# Nanobody recognition of a Fis family regulator

The target was a Fis family transcriptional regulator from Burkholderiaceae, or possibly one domain of it.

Target sequence: MKALYPETLDQLADRWTVLMNQLNRHEGRYHGQSYVDVAELVQQTEHIIKPDPFEQEVLQTVCRLTADGNLKMALFRLHEVIEARLERRGA

Starting nanobody: EVQLVESGGGLVQPGGSLTLSCAASGFTISSFHMAWYRQAPGKKRELVAFITPDGGDDYMDSVKGRFTISRDNAKNSVYLQMNSLRAEDTAVYYCAAFSLKIRKSSWGQGTLVTVSS

Structure prediction before any mutation:
Amino acid sequence: MKALYPETLDQLADRWTVLMNQLNRHEGRYHGQSYVDVAELVQQTEHIIKPDPFEQEVLQTVCRLTADGNLKMALFRLHEVIEARLERRGA
Amino acid sequence: EVQLVESGGGLVQPGGSLTLSCAASGFTISSFHMAWYRQAPGKKRELVAFITPDGGDDYMDSVKGRFTISRDNAKNSVYLQMNSLRAEDTAVYYCAAFSLKIRKSSWGQGTLVTVSS
């Protein structure tokens, strides 16, 4: 049953990949929607994983990077949390 | 066996340059995000730079304009060109590869960079 979070983590990973590709293709300054999309992905991540204190610290760093306009770096730091949770789920 | 092996670290004077290399074996990097992290003594590991499979890159603010990440898929390798080095760049530098799509990640063992007069 998906209750052990395999589809939900998969959905985060899929959305992360889509958003990173969109940011990578962006020319010039990011659109306001890109900031919203990154912030929403962070909120979705927090909702799904119920972060421990270490993960909370990483997510705070992601929020700071997002606010500073460093959206790709924010996403790259966010992947660390998503990747670690996918590894805990097992092979 | 999947491995990432960093090289090119060493002792350099402030203002100097170094090129770090990361050779991958056991997998092809072409579909992976590649990154350099660093960890200074007594500090937490931090993301320095990354490059996507299609060549998009970005950097932490303190190294923008001084460091350049690049990938050479034909040599299965990633590089970090570090210019205008400062004492605060002293750290062990780690190469990492990941793909959330295929759920894989790998880390190197690190190469030491010391910036000192």

Numbering runs sequentially along each chain and follows no antibody scheme. The site on the target was mostly helical, combining nonpolar side chains such as W16, M20, M73, F76 and L86 with the acidic E80, E83 and E87. The nanobody met it with all three CDR loops and part of its framework. Every structure and binding outcome here came from a prediction model, and none was measured in an assay.

## 1. L100F

The CDR3 swap L100F gave a better predicted binder than the start. Leucine had rested against target A13, W16, I82 and E83, and phenylalanine reached H79 and L86 as well. The ring probably fitted this largely nonpolar patch more closely, although several contacts elsewhere also shifted. This mutant became the running best.

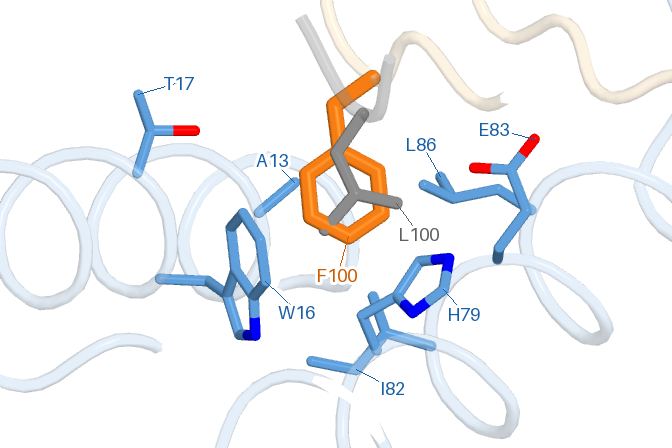
L100F, with the old side chain in gray, the new one in orange, and target residues including W16, H79 and L86 in blue. Throughout, dashed lines are the polar contacts of just the one model drawn; the discussion ignores those that don't recur across predictions.

## 2. F50L

With F50L in CDR2, the mutant was about level with the running best by the score. Leucine kept the ring's contacts with target K72, M73 and F76 but lost M20. A smaller hydrophobic group apparently sufficed, though it offered no advantage, and F50 stayed.

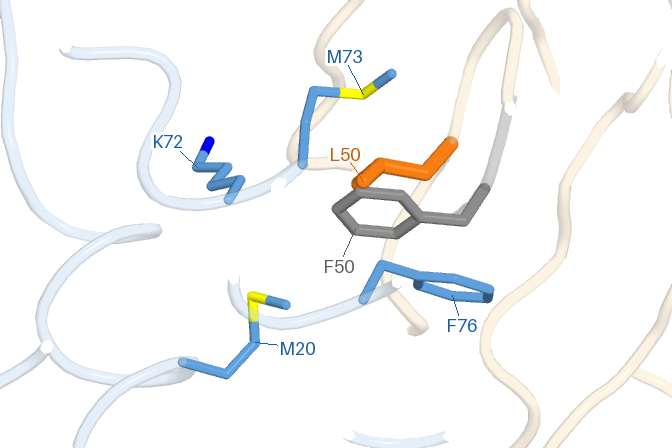
F50L beside target M20, K72, M73 and F76.

## 3. F98K

F98K, in CDR3, made a far better predicted binder. Phenylalanine had lain against target F76 and H79. Lysine kept F76, gave up H79, and both touched E83 and formed a salt bridge with it. A hydrocarbon stem with a positive tip plausibly suited this boundary between aromatic and acidic surface. The swap was carried forward with F100.

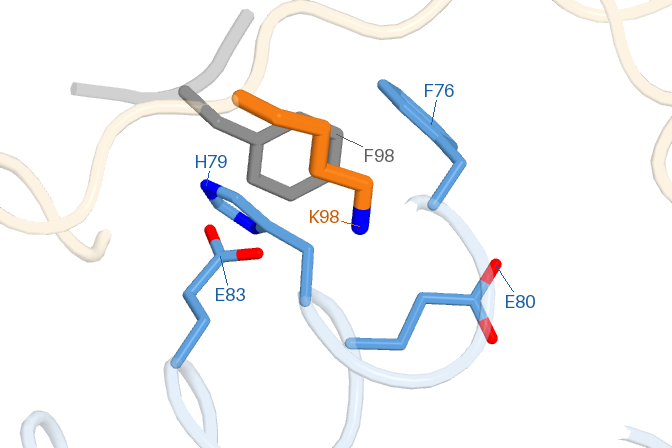
F98K near target F76, H79, E80 and E83.

## 4. F100R

The F100R mutant was far inferior to the running best by the score. Arginine formed salt bridges with target D10 and D14 and still touched A13 and L86, but it left W16, H79, I82 and E83. The new charge pairs seemingly could not repay the lost packing.

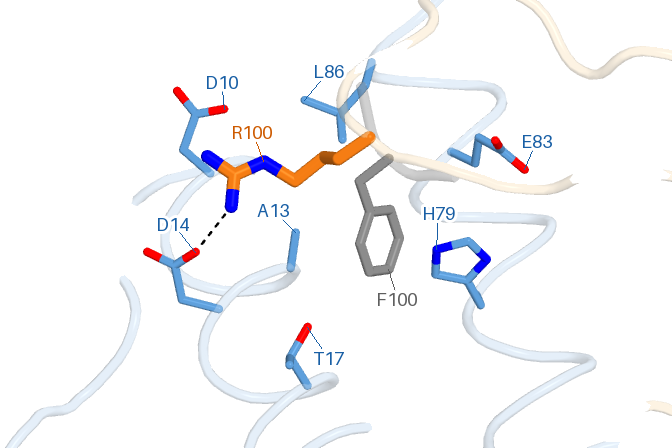
F100R among target residues including D10, A13, D14 and L86.

## 5. D58S

A poorer predicted binder resulted from D58S in CDR2. Like aspartate, serine touched target K72 and M73. It also hydrogen-bonded to target N70, as did the backbone of binder Y59, while binder K64 lost its bond to that residue. Removing a negative charge near target K72 may have cost more than the rearrangement returned.

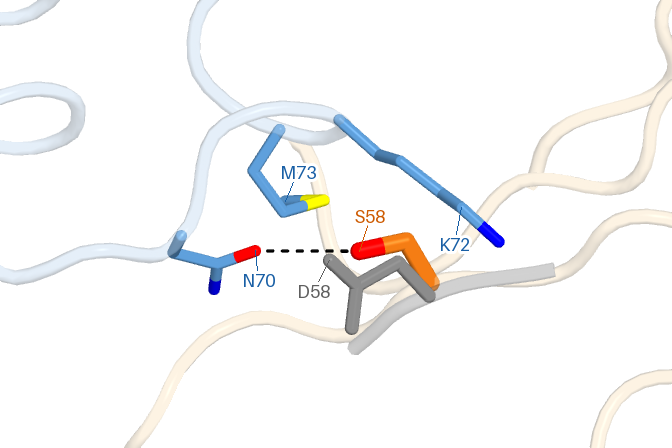
D58S beside target N70, K72 and M73.

## 6. F100W

By the score, F100W was inferior to the running best. Tryptophan retained all the partners of phenylalanine and added a hydrogen bond to target T17, so the contacts did not explain the decline. The larger ring may have been harder to accommodate.

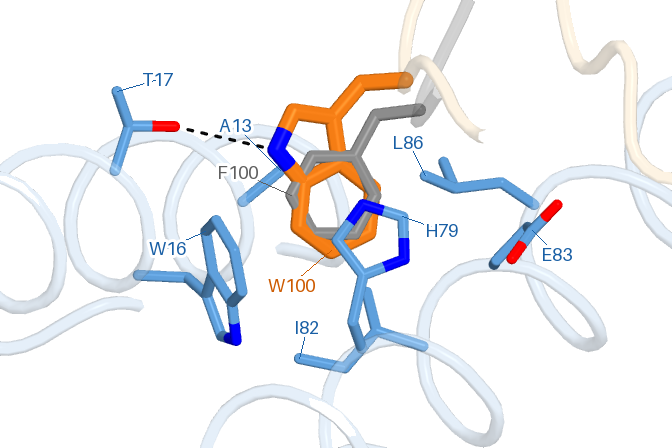
F100W with target residues including W16, T17, H79 and I82.

## 7. D58M

The D58M mutant was a far poorer predicted binder. Aspartate had sat against target K72 and M73, but with methionine the nanobody could not be placed reliably, leaving no new contacts to interpret. As with serine, loss of the carboxylate was a possible cause, perhaps compounded by the longer side chain.

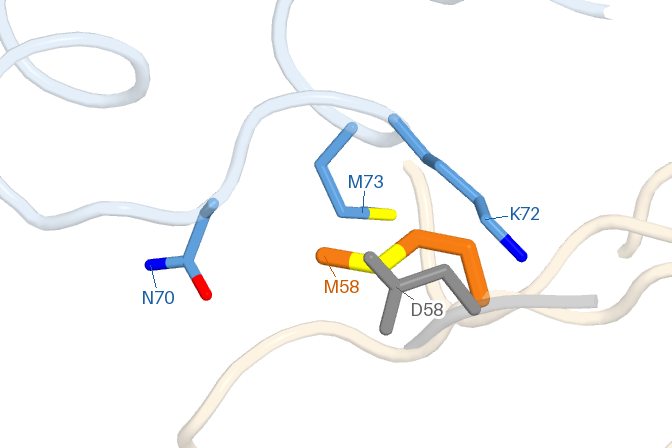
D58M laid onto the earlier design's pose, near target N70, K72 and M73.

## 8. S99F

S99F, in CDR3, left the design far inferior by the score. Serine had only grazed target H79 and E83, yet the mutant had no dependable binding geometry. A bulky ring might have disturbed the loop that presented binder K98 and F100.

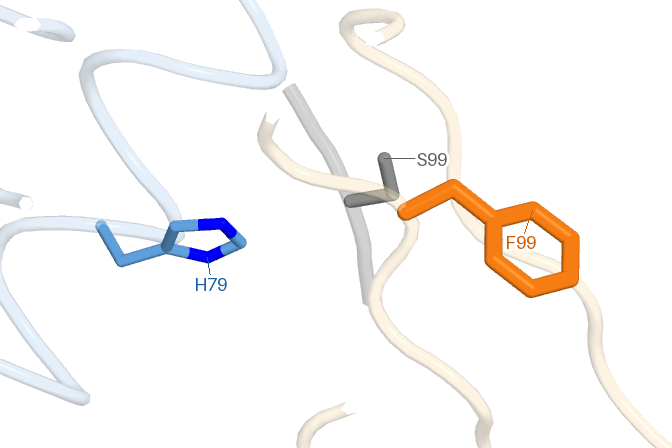
S99F near target H79.

## 9. T52N

The CDR2 swap T52N produced a much poorer predicted binder. Both threonine and asparagine touched target M20 and hydrogen-bonded to N24. These unchanged contacts offered no explanation for so large a loss.

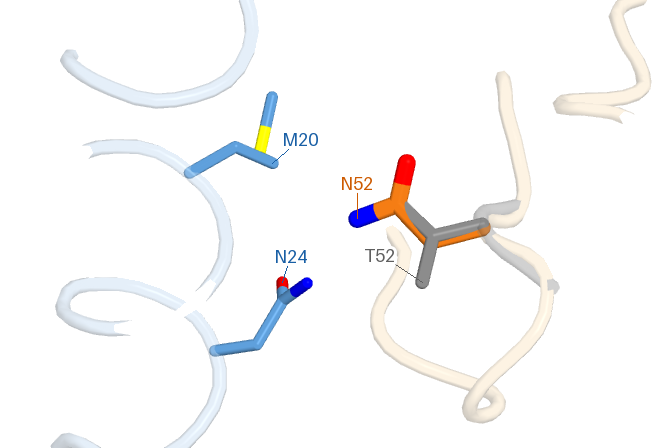
T52N beside target M20 and N24.

## 10. S99L

Against the running best, S99L was far inferior by the score. Serine's glancing approach to target H79 and E83 gave way to a complex too uncertain to read. Since leucine and phenylalanine fared alike, added bulk or loss of the hydroxyl seemed a likelier cause than aromaticity.

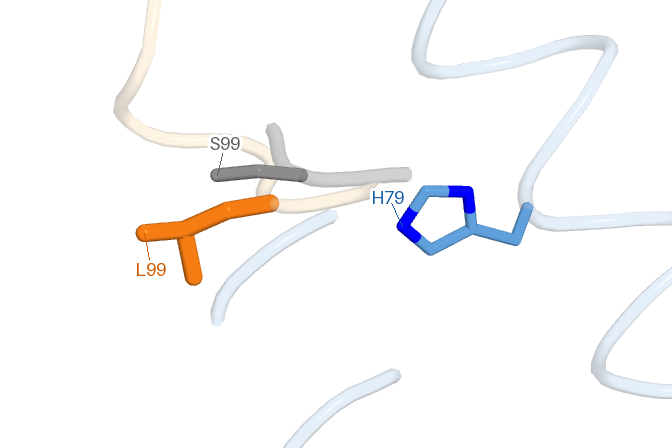
S99L near target H79.

## 11. K98R

K98R yielded a better predicted binder. Arginine made the same contacts as lysine, lying against target F76 and E83 and forming a salt bridge with E83. Elsewhere, binder D57 gained a backbone hydrogen bond to target K72. The broad guanidinium group may have paired more favorably with the carboxylate, though the contacts alone did not establish this. R98 joined F100 in the running best.

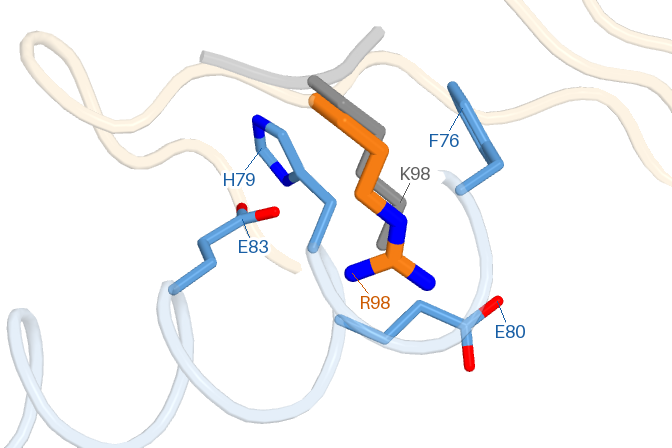
K98R among target F76, H79, E80 and E83.

## 12. H33L

In CDR1, H33L gave a mutant far inferior by the score. Leucine touched target W16, F76 and H79, just as histidine had. Farther away, binder Y37 gained contact with target F76, but binder K44, L47 and D57 lost their respective links to target E57, R77 and K72. The flat, polar histidine ring may have helped seat the wider interface.

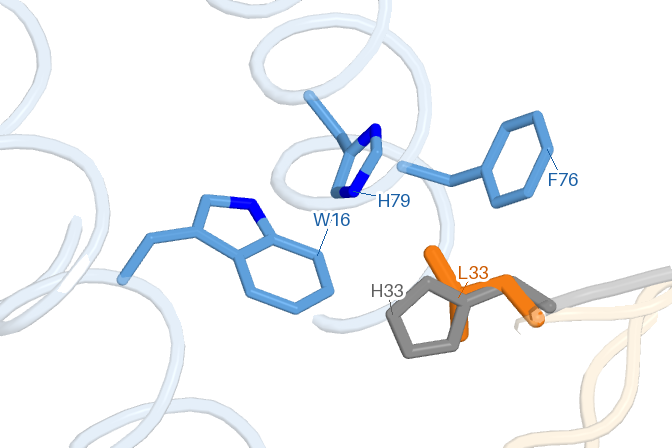
H33L against target W16, F76 and H79.

## 13. F100L

Restoring the original leucine through F100L made a poorer predicted binder. This time leucine reached the same target residues as phenylalanine, including H79 and L86, with small changes elsewhere around target E80 and E87. The ring's advantage therefore probably lay in how well it filled the patch, more than in which residues it reached.

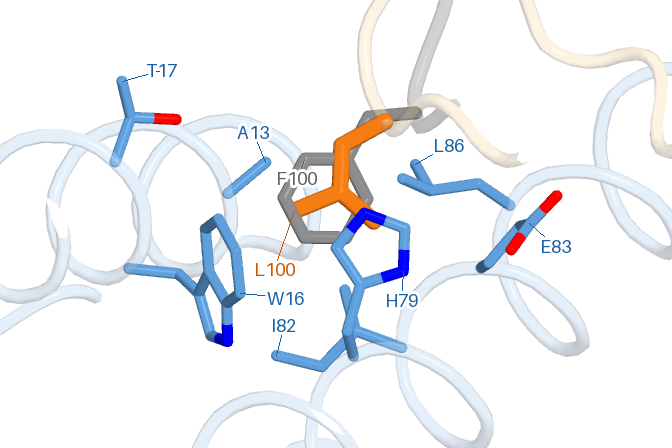
F100L with target residues including A13, W16, H79 and L86.

## 14. R103P

The CDR3 swap R103P left the design a comparable predicted binder. Arginine had leaned on target L86 and E87, and proline touched both along with E83. A positive charge appeared dispensable here, but without a clear gain the running best kept R103.

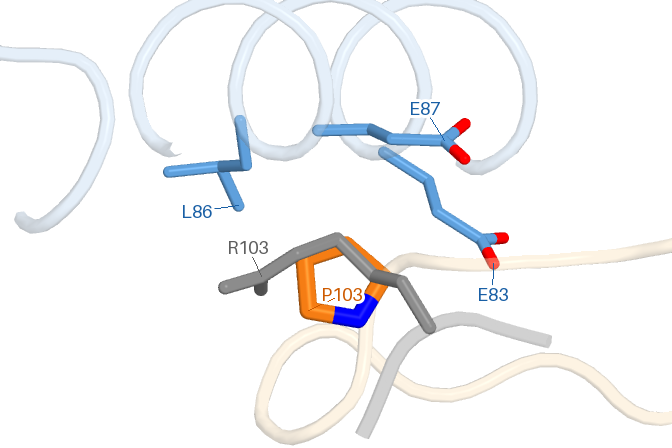
R103P beside target E83, L86 and E87.

## 15. D57G

With D57G in CDR2, the nanobody was far inferior by the score. Aspartate had made a backbone hydrogen bond to target K72, whereas the mutant had no trustworthy placement. That bond had come and gone in earlier mutants without tracking their outcomes, so glycine's flexibility or the lost charge may have mattered more.

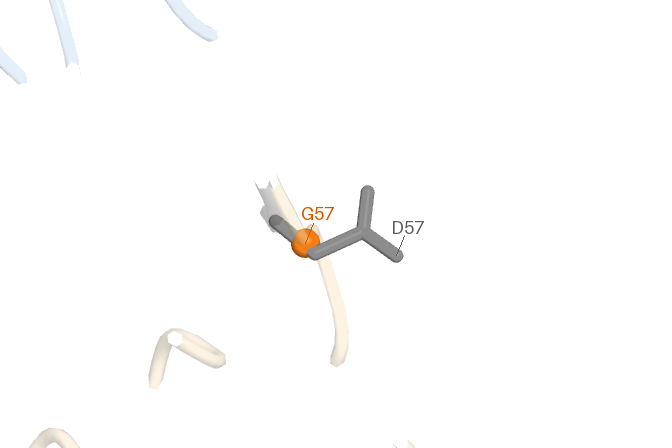
D57G laid onto the earlier design's pose, with no target residue close enough to be drawn.

## 16. F50S

A far poorer predicted binder came from F50S. The ring had covered target M20, K72, M73 and F76, and with serine the binding arrangement became uncertain. Together with the tolerance of leucine, this suggested a need for hydrophobic bulk, aromatic or otherwise.

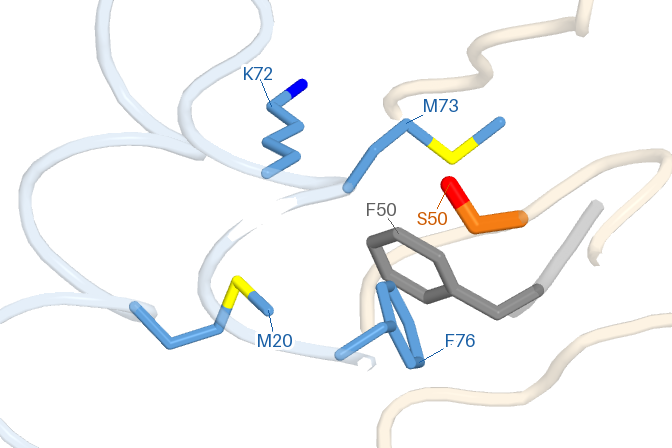
F50S beside target M20, K72, M73 and F76.

## The resulting design and the target's preferences

The best design overall was the mutant from section 11, which carried F98R and L100F relative to the start and was a far better predicted binder. Its interface was modelled with confidence.

Final nanobody: EVQLVESGGGLVQPGGSLTLSCAASGFTISSFHMAWYRQAPGKKRELVAFITPDGGDDYMDSVKGRFTISRDNAKNSVYLQMNSLRAEDTAVYYCAARSFKIRKSSWGQGTLVTVSS

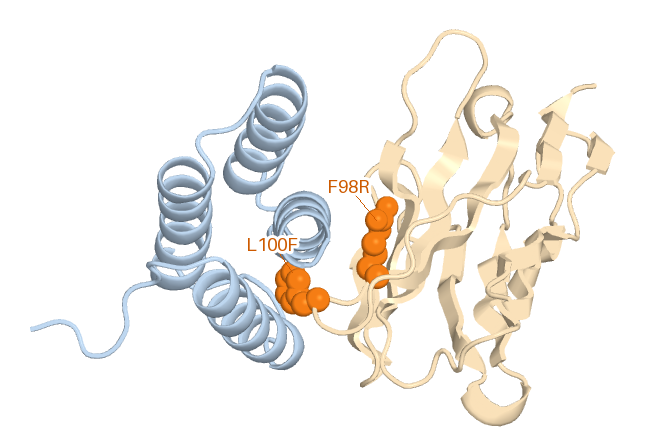
The whole final complex, with the target in pale blue, the binder in pale orange, and side chains that differ from the start as orange spheres.

In CDR3, the predictions favored a long, positive side chain at binder position 98, preferably arginine, to span target F76 and E83. At position 100 they favored phenylalanine over leucine, tryptophan and especially arginine for the patch around target W16, I82 and L86. Binder position 50 called for a substantial hydrophobic group, phenylalanine or leucine, against target M73 and F76, while binder position 103 accepted arginine or proline. The nanobody's framework also made contacts, through Y37, K44 and L47 among others, but these were never varied.

The predictions also favored keeping binder H33, T52, D57, D58 and S99. The changes to avoid were bulky hydrophobic groups at 99, serine at 50, glycine at 57 and removal of the acidic group at 58. Extra hydrogen bonds or salt bridges did not by themselves improve predicted binding, which appeared to depend on each side chain also fitting the surface beneath it.